# A minibinder against the loops of a DUF4256 protein

The starting design is an 89-residue helical minibinder that sits against a loop-rich surface of its target, a bacterial DUF4256 domain-containing protein.

Target sequence: MTKNELILPSKDELLETLEKRFKKFPQRHQNLQWEEILLLIEDKPESINSLAYLEASGGEPDVTEINKQIVFIDFSKESPKGRRSLCYDKNARINRKKFPPTSSVCEVCEQWQIELLTEDDYHSLQEIQPVDLKTSSWLFTPDNIRQLGGAIFGDRRYDTTFIYHNGADSYYASRGFRAKLILK

Starting design: RKLTVEQAARLLLEEHPPPSYAVYVYKKAGLPISPEIREEVKRRLGLTDEEVDDFEPSDLTEEEKEDLRLFMRDYLGQTDEEYEELLNQ

This is the structural model for those sequences.
Amino acid sequence: MTKNELILPSKDELLETLEKRFKKFPQRHQNLQWEEILLLIEDKPESINSLAYLEASGGEPDVTEINKQIVFIDFSKESPKGRRSLCYDKNARINRKKFPPTSSVCEVCEQWQIELLTEDDYHSLQEIQPVDLKTSSWLFTPDNIRQLGGAIFGDRRYDTTFIYHNGADSYYASRGFRAKLILK
Amino acid sequence: RKLTVEQAARLLLEEHPPPSYAVYVYKKAGLPISPEIREEVKRRLGLTDEEVDDFEPSDLTEEEKEDLRLFMRDYLGQTDEEYEELLNQ
Repeated sequence: MTKNELILPSKDELLETLEKRFKKFPQRHQNLQWEEILLLIEDKPESINSLAYLEASGGEPDVTEINKQIVFIDFSKESPKGRRSLCYDKNARINRKKFPPTSSVCEVCEQWQIELLTEDDYHSLQEIQPVDLKTSSWLFTPDNIRQLGGAIFGDRRYDTTFIYHNGADSYYASRGFRAKLILK
Repeated sequence: RKLTVEQAARLLLEEHPPPSYAVYVYKKAGLPISPEIREEVKRRLGLTDEEVDDFEPSDLTEEEKEDLRLFMRDYLGQTDEEYEELLNQ
């Protein structure tokens, strides 16, 4: 959470931006038309607030199909600037002994009703477009890892996608997270 | 392009890096933390003056130090040499 510096676009501004992006990158959404996406958004009006956050925090969300779901997903070249320096979840944040961050990935996801990418989602995104060439992004962490204190993240180095681990309480200037918003 | 320690600390506080990084650059440079930066660090981290003064450079892990170096290089435009000069005032 930034201190009142995040300015959300209006619905009209948001939809105009999303439409222009959709049409600029047709390779991301084969066999989908913008009109279909508008209908899906109209069926989930609460998604406007979520999308406004994704856009305002630097995610550059756009539409694709992954795992037979139509989603908006963060296509920004690097991990979204407005979502960096967060540890993984609330328990990691409040239990940190020194220098707790102001929020966490899971708390932000709950606040804005967005979903953290799974490892499979991340690989799908990286096949569509190389991302995280200088930064890294937290990923949904399975319970068996989280129960032992860890969390996972990914990046792309040497034109190769890597999945790493770190303590759930860690946070870094060059690490944020990417989210998806499932439409259908 | 070349930053003073105070300018670097301010940019670190404004760009969503961990606030501890601003404390680190002052401590490594051997400079007293300016009052404005000190109050902002205290506010963001919920620290007393004593806790800021008790910060040691070793409180950052090697991984955190590397993250800071890369941030200085890739987002603040500071070459490794410029960054080392900043830290060795």

The binder's Ser20, Leu45, Leu47 and Phe55 gather around target Phe99, while its Asp59 forms a salt bridge with neighbouring target Lys98. Binder Pro18 rests on target Ser85, Tyr171, Tyr172 and Ala173, and the binder's fifth helix lays Glu63, Glu64, Asp67 and Phe71 along the target loop from Tyr172 to Ser174.

All structures and effects on binding described here are computed predictions, not measurements. Each round makes one or more replacements in the best design so far, called the template, and is judged against it.

## The binder's loops and their partners

Round 1 tries His16Phe/Glu63Phe, and the predicted effect is negative. In the template, binder His16 makes a backbone hydrogen bond to target Ser85, and binder Glu63 hydrogen-bonds to target Asn166 and Tyr172. The variant cannot be placed reliably on the target. Phenylalanine has no way to reproduce the glutamate's hydrogen bonds, which may be the cost, but either replacement could be responsible.

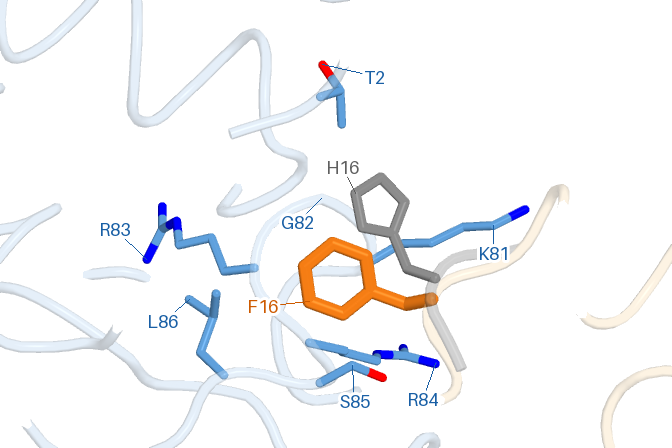
His16Phe laid onto the template's pose near target Lys81 to Leu86, with the old side chain in gray, the new one in orange and target residues in blue. Dashes in these pictures mark polar contacts in a single prediction; the text follows the consensus of the predictions, so the two can differ.

Round 2, Phe55Leu, is predicted to destabilize the complex. Binder Phe55 lies in a loop against target Phe99, and with leucine there, no dependable binding arrangement emerges. Leucine is still hydrophobic, so the result suggests that the size or flat face of the ring matters.

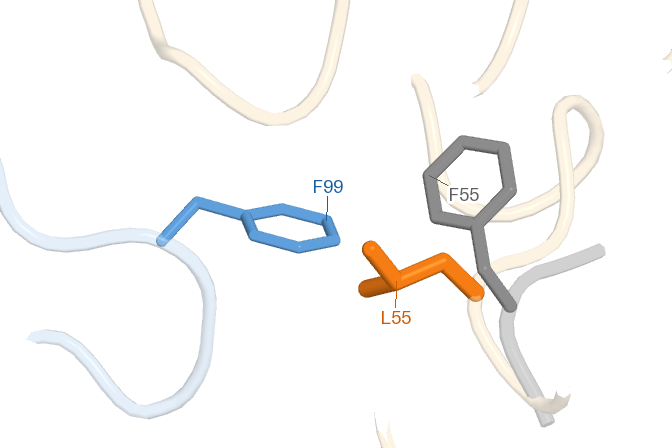
Phe55Leu superimposed on the template's pose beside target Phe99.

In round 3, His16Asn is predicted to be highly advantageous, and the variant becomes the template. Binder Asn16 makes the same backbone hydrogen bond to target Ser85 as the histidine, so the contacts do not explain the gain. A smaller polar side chain may simply fit this loop more comfortably.

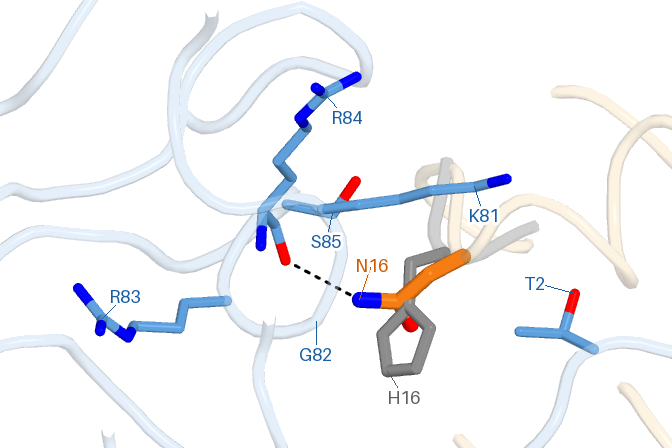
His16Asn with target Thr2 and Lys81 to Ser85.

Round 4 brings Asp59Gly, with a strongly negative predicted effect. The binder's aspartate lies against target Lys98 and pairs with its charge, whereas the glycine variant has no trustworthy placement. Glycine removes the carboxylate and makes a loop more flexible, and either change could contribute.

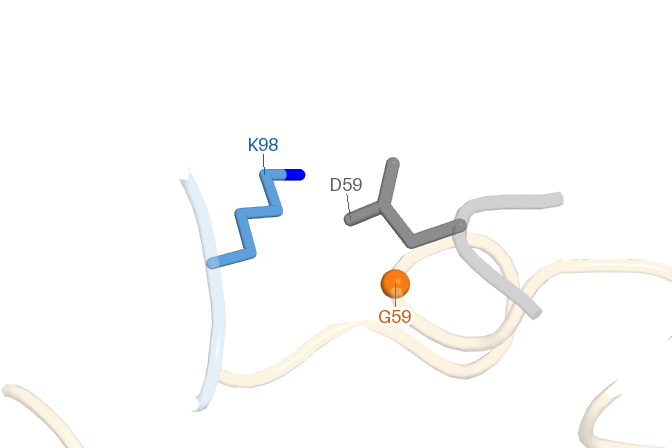
Asp59Gly next to target Lys98.

## Around the target's aromatic residues

Asp67Phe, in round 5, is predicted to be very damaging. From the binder's fifth helix, Asp67 nestles against target Tyr172 and Ala173, hydrogen-bonding to the backbone of Ala173 and Ser174 and to the Ser174 side chain. How the variant would sit is uncertain. A small carboxylate suits the exposed hydrogen-bond donors of a loop, while a bulky ring would probably crowd them and leave them unpaired.

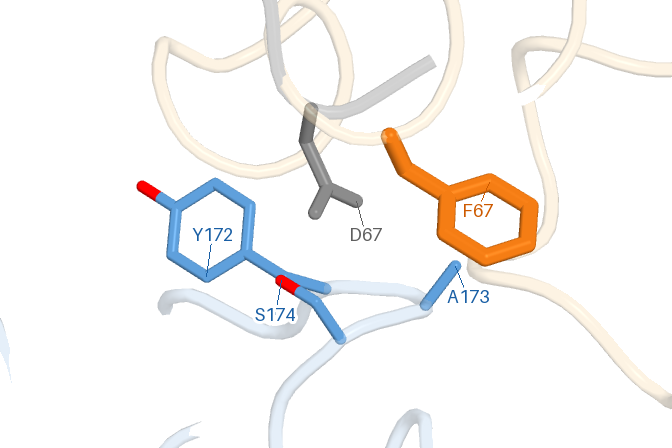
Asp67Phe overlaid on the template's pose, with target Tyr172, Ala173 and Ser174.

Round 6 combines Ser20Asp/Leu47Ile, a pair predicted to destabilize the complex greatly. Binder Ser20, in the second helix, and Leu47, in a loop, both touch target Phe99, and the variant finds no convincing fit. A charge beside that ring could be costly, as could isoleucine's different branching, but this round cannot separate the two.

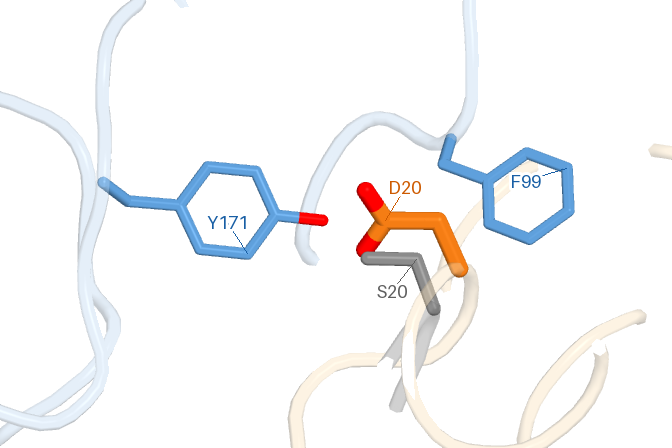
Ser20Asp laid onto the template's pose near target Phe99 and Tyr171.

For Glu51Ile in round 7, the predicted effect is strongly negative. Glu51, in the binder's fourth helix, only grazes target Phe99, yet the isoleucine variant cannot be positioned with any certainty. So faint a contact does not account for a loss of this size.

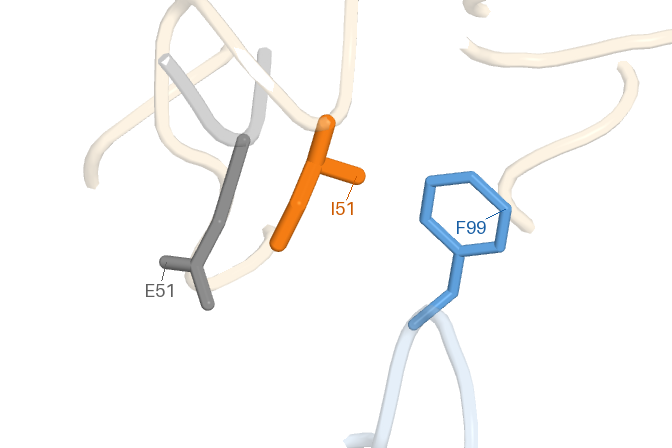
Glu51Ile beside target Phe99.

Round 8 tests Tyr21Leu, which is predicted to be severely damaging. Tyr21, in the binder's second helix, lightly brushes target Tyr171, Tyr172 and Ala173, and the variant's position on the target is unresolved. Those light contacts explain little, though the ring might help support the binder's own structure here.

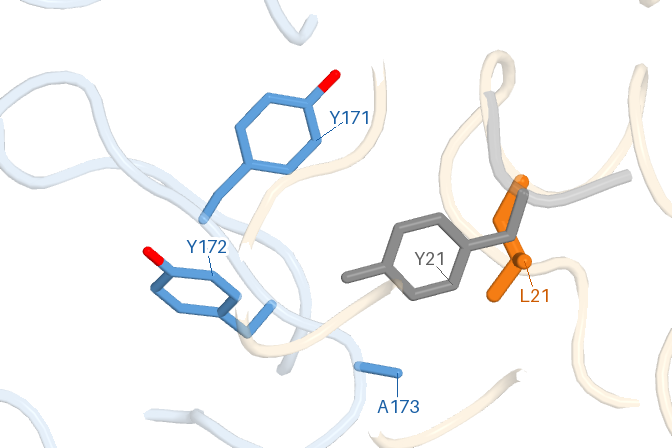
Tyr21Leu superimposed on the template's pose, with target Tyr171, Tyr172 and Ala173.

## The loops facing target Ser85 and Phe99

Round 9's replacement, Pro17Ala, is predicted to stabilize the complex and joins Asn16 in the template. Binder Pro17 rests against target Ala173, while the alanine only skims that residue and target Ser85. The gains appear elsewhere: the backbone of binder Glu14 hydrogen-bonds to target Lys81, binder Asn16 bonds to that lysine's backbone, and binder Tyr75 settles against target Thr135. Removing proline's constraint may let the loop adjust to the target.

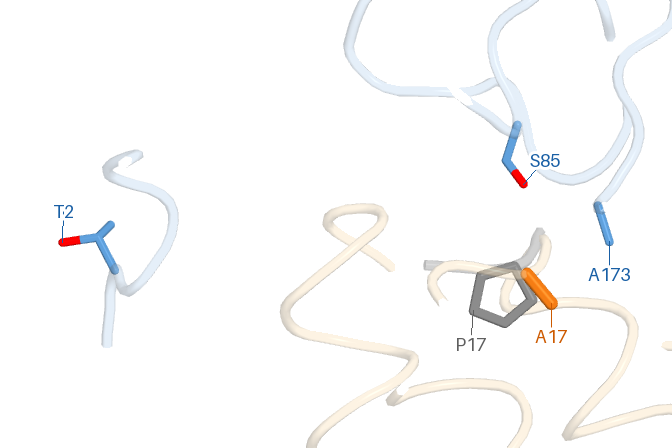
Pro17Ala with target Thr2, Ser85 and Ala173.

Round 10 pairs Phe55Leu/Asp59Glu, and the predicted effect is strongly negative. Binder Leu55 still meets target Phe99, and binder Glu59 keeps the salt bridge to target Lys98 while also reaching Phe99. Farther away, the backbone hydrogen bond from binder Glu14 to target Lys81 disappears. With the local contacts preserved, the size of the loss has no obvious explanation.

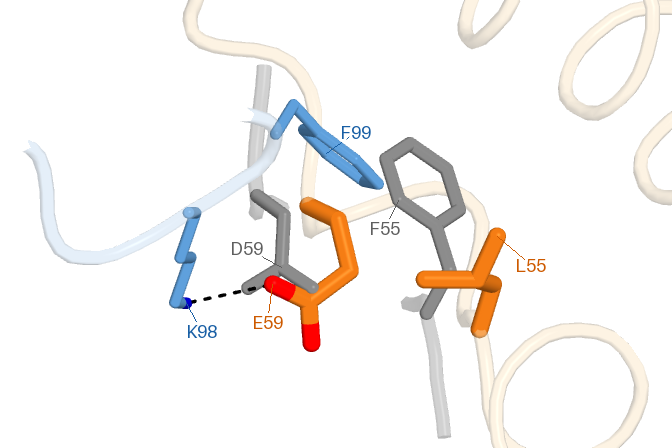
Phe55Leu/Asp59Glu facing target Lys98 and Phe99.

Round 11 applies Phe55Leu alone to the current template, where it is predicted to destabilize the complex sharply. Without the binder's ring against target Phe99, no reliable arrangement is found. Leucine could therefore account for the loss in round 10, which leaves the effect of Asp59Glu itself unknown. Together with round 2, this points to a preference for aromatic packing at binder position 55.

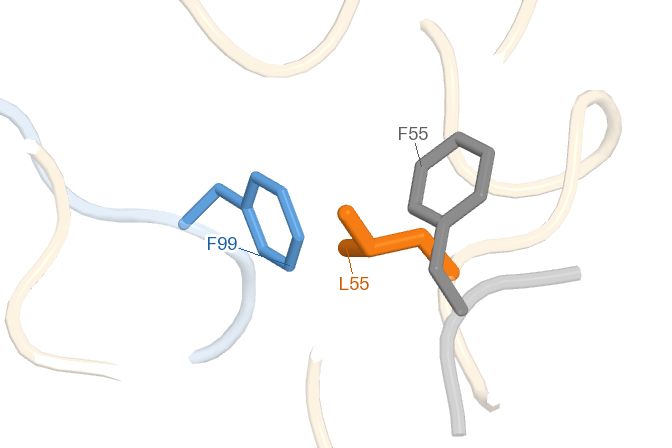
Phe55Leu overlaid on the template's pose next to target Phe99.

## The fifth helix and the rim of the interface

In round 12, Phe71Thr/Tyr75Glu has a positive predicted effect, and both replacements enter the template. Binder Thr71 keeps the phenylalanine's contact with target Ala173 using a much smaller side chain. Binder Tyr75 lies against target Lys134 and Thr135, whereas Glu75 just reaches target Lys81 and Arg84. Binder Val23 also gains contact with target Phe99, while binder Glu14 and Asn16 lose their hydrogen bonds to target Lys81. An acid may suit these basic surroundings, but no salt bridge appears at position 75, and neither replacement can be credited alone.

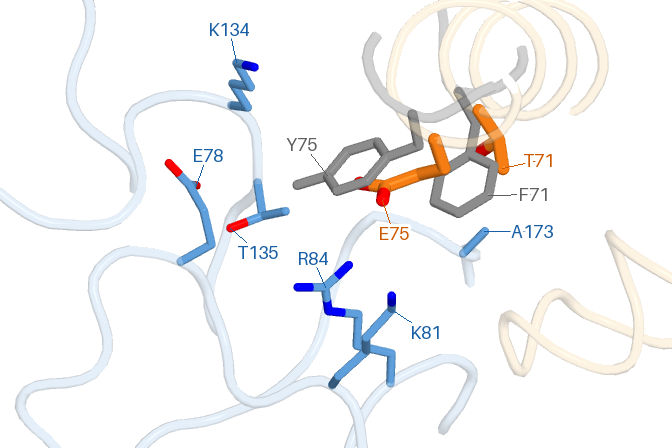
Phe71Thr/Tyr75Glu among target Lys81, Arg84, Lys134, Thr135 and Ala173.

Leu13Glu, in round 13, is predicted to be damaging. Neither side chain at this position in the binder's first helix makes lasting contact with the target. Elsewhere, binder Arg43 picks up target Met1 and binder Asp59 picks up target Phe99, but binder Tyr21 and Val23 lose their packing against target Ala173 and Phe99, respectively. The effect seems indirect, perhaps through a shift in how the binder's helices fit together.

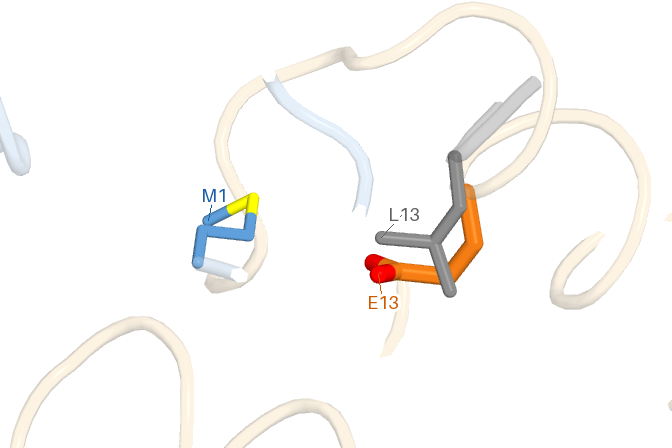
Leu13Glu shown with target Met1.

Round 14 introduces Ala17Tyr/Tyr21Glu, which is predicted to destabilize the complex severely. In the template, binder Ala17 makes only glancing contact with target Ser85 and Ala173, and binder Tyr21 now leans on Ala173. The variant has no well-defined placement. Tyrosine may be too large at position 17, and losing the ring at position 21 echoes round 8, though their shares of the loss are unknown.

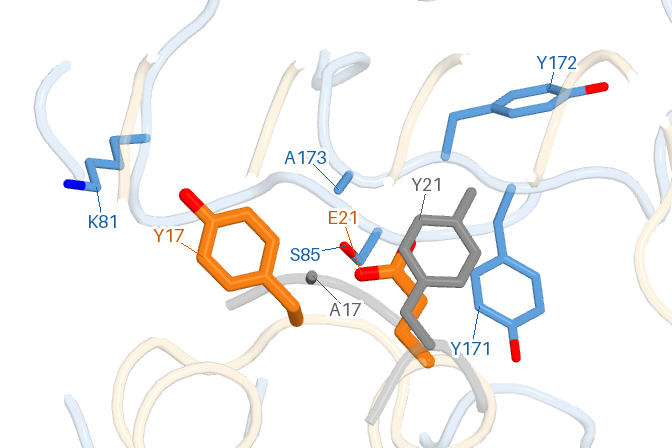
Ala17Tyr/Tyr21Glu with target Lys81, Ser85 and Tyr171 to Ala173.

Round 15 tries Arg44Glu, which is predicted to be tolerated, with essentially no change, so the template keeps its arginine. From the binder's third helix, Arg44 grazes target Met1 and Thr102, and the glutamate is just as loosely engaged with target Lys3 and Thr102. Binder Tyr21 loses its packing against target Ala173 at no evident net cost. Indifference to a charge reversal suggests that position 44 is peripheral.

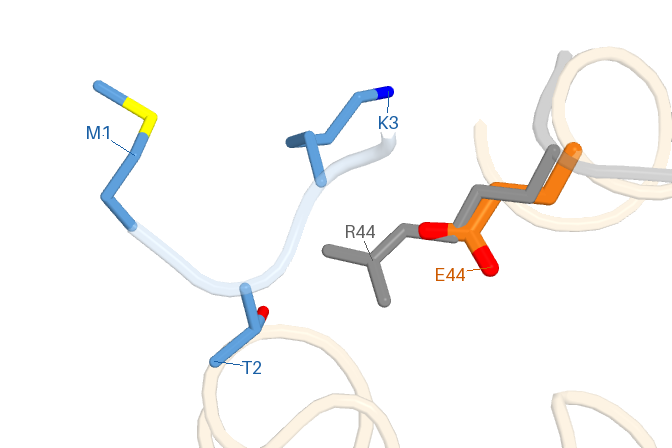
Arg44Glu near target Met1, Thr2 and Lys3.

## The interface as a whole

The best design overall is the one from round 12. It carries His16Asn/Pro17Ala/Phe71Thr/Tyr75Glu, which together have a strongly positive predicted effect relative to the start, and its interface is modelled with confidence.

Final design: RKLTVEQAARLLLEENAPPSYAVYVYKKAGLPISPEIREEVKRRLGLTDEEVDDFEPSDLTEEEKEDLRLTMRDELGQTDEEYEELLNQ

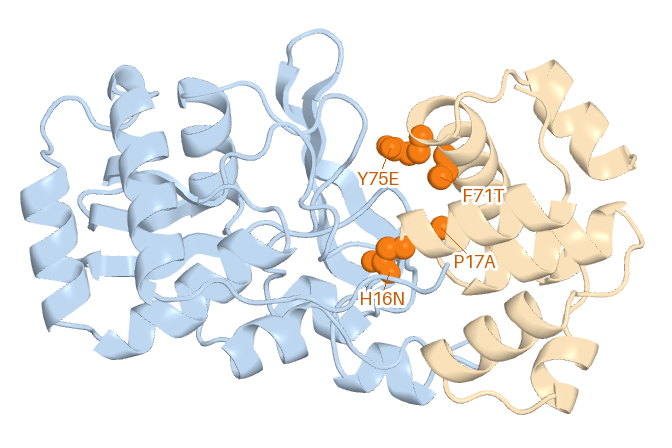
The whole final complex, with the target in pale blue, the binder in pale orange and the side chains that differ from the start as orange spheres.

The predictions favor a binder that surrounds target Phe99 with uncharged, mostly hydrophobic side chains: an aromatic ring at position 55, supported by Ser20, Val23, Leu45 and Leu47. At the target loop from Tyr171 to Ser174, they favor a small hydrogen-bonding acid at binder position 67 and a tyrosine at 21, with Pro18 and Thr71 supplying further packing.

Acidic binder residues complete the modelled interface, with Asp59 facing target Lys98, Glu64 facing target Arg96, Glu15 facing target Lys81 and Glu63 bonding to target Tyr172. In the binder's first loop, compact residues are preferred: alanine at 17 and asparagine at 16, which in the final model hydrogen-bonds to the backbone of target Arg84 and, through its own backbone, to target Ser85. Binder Thr71 and Glu75 are favored as a pair.

The predictions argue against putting leucine in place of the binder's rings at 21 and 55, removing the acid at 59 or placing a bulky hydrophobe at 67. They also favor keeping binder Leu13 and Glu51, even though these have little direct contact with the target.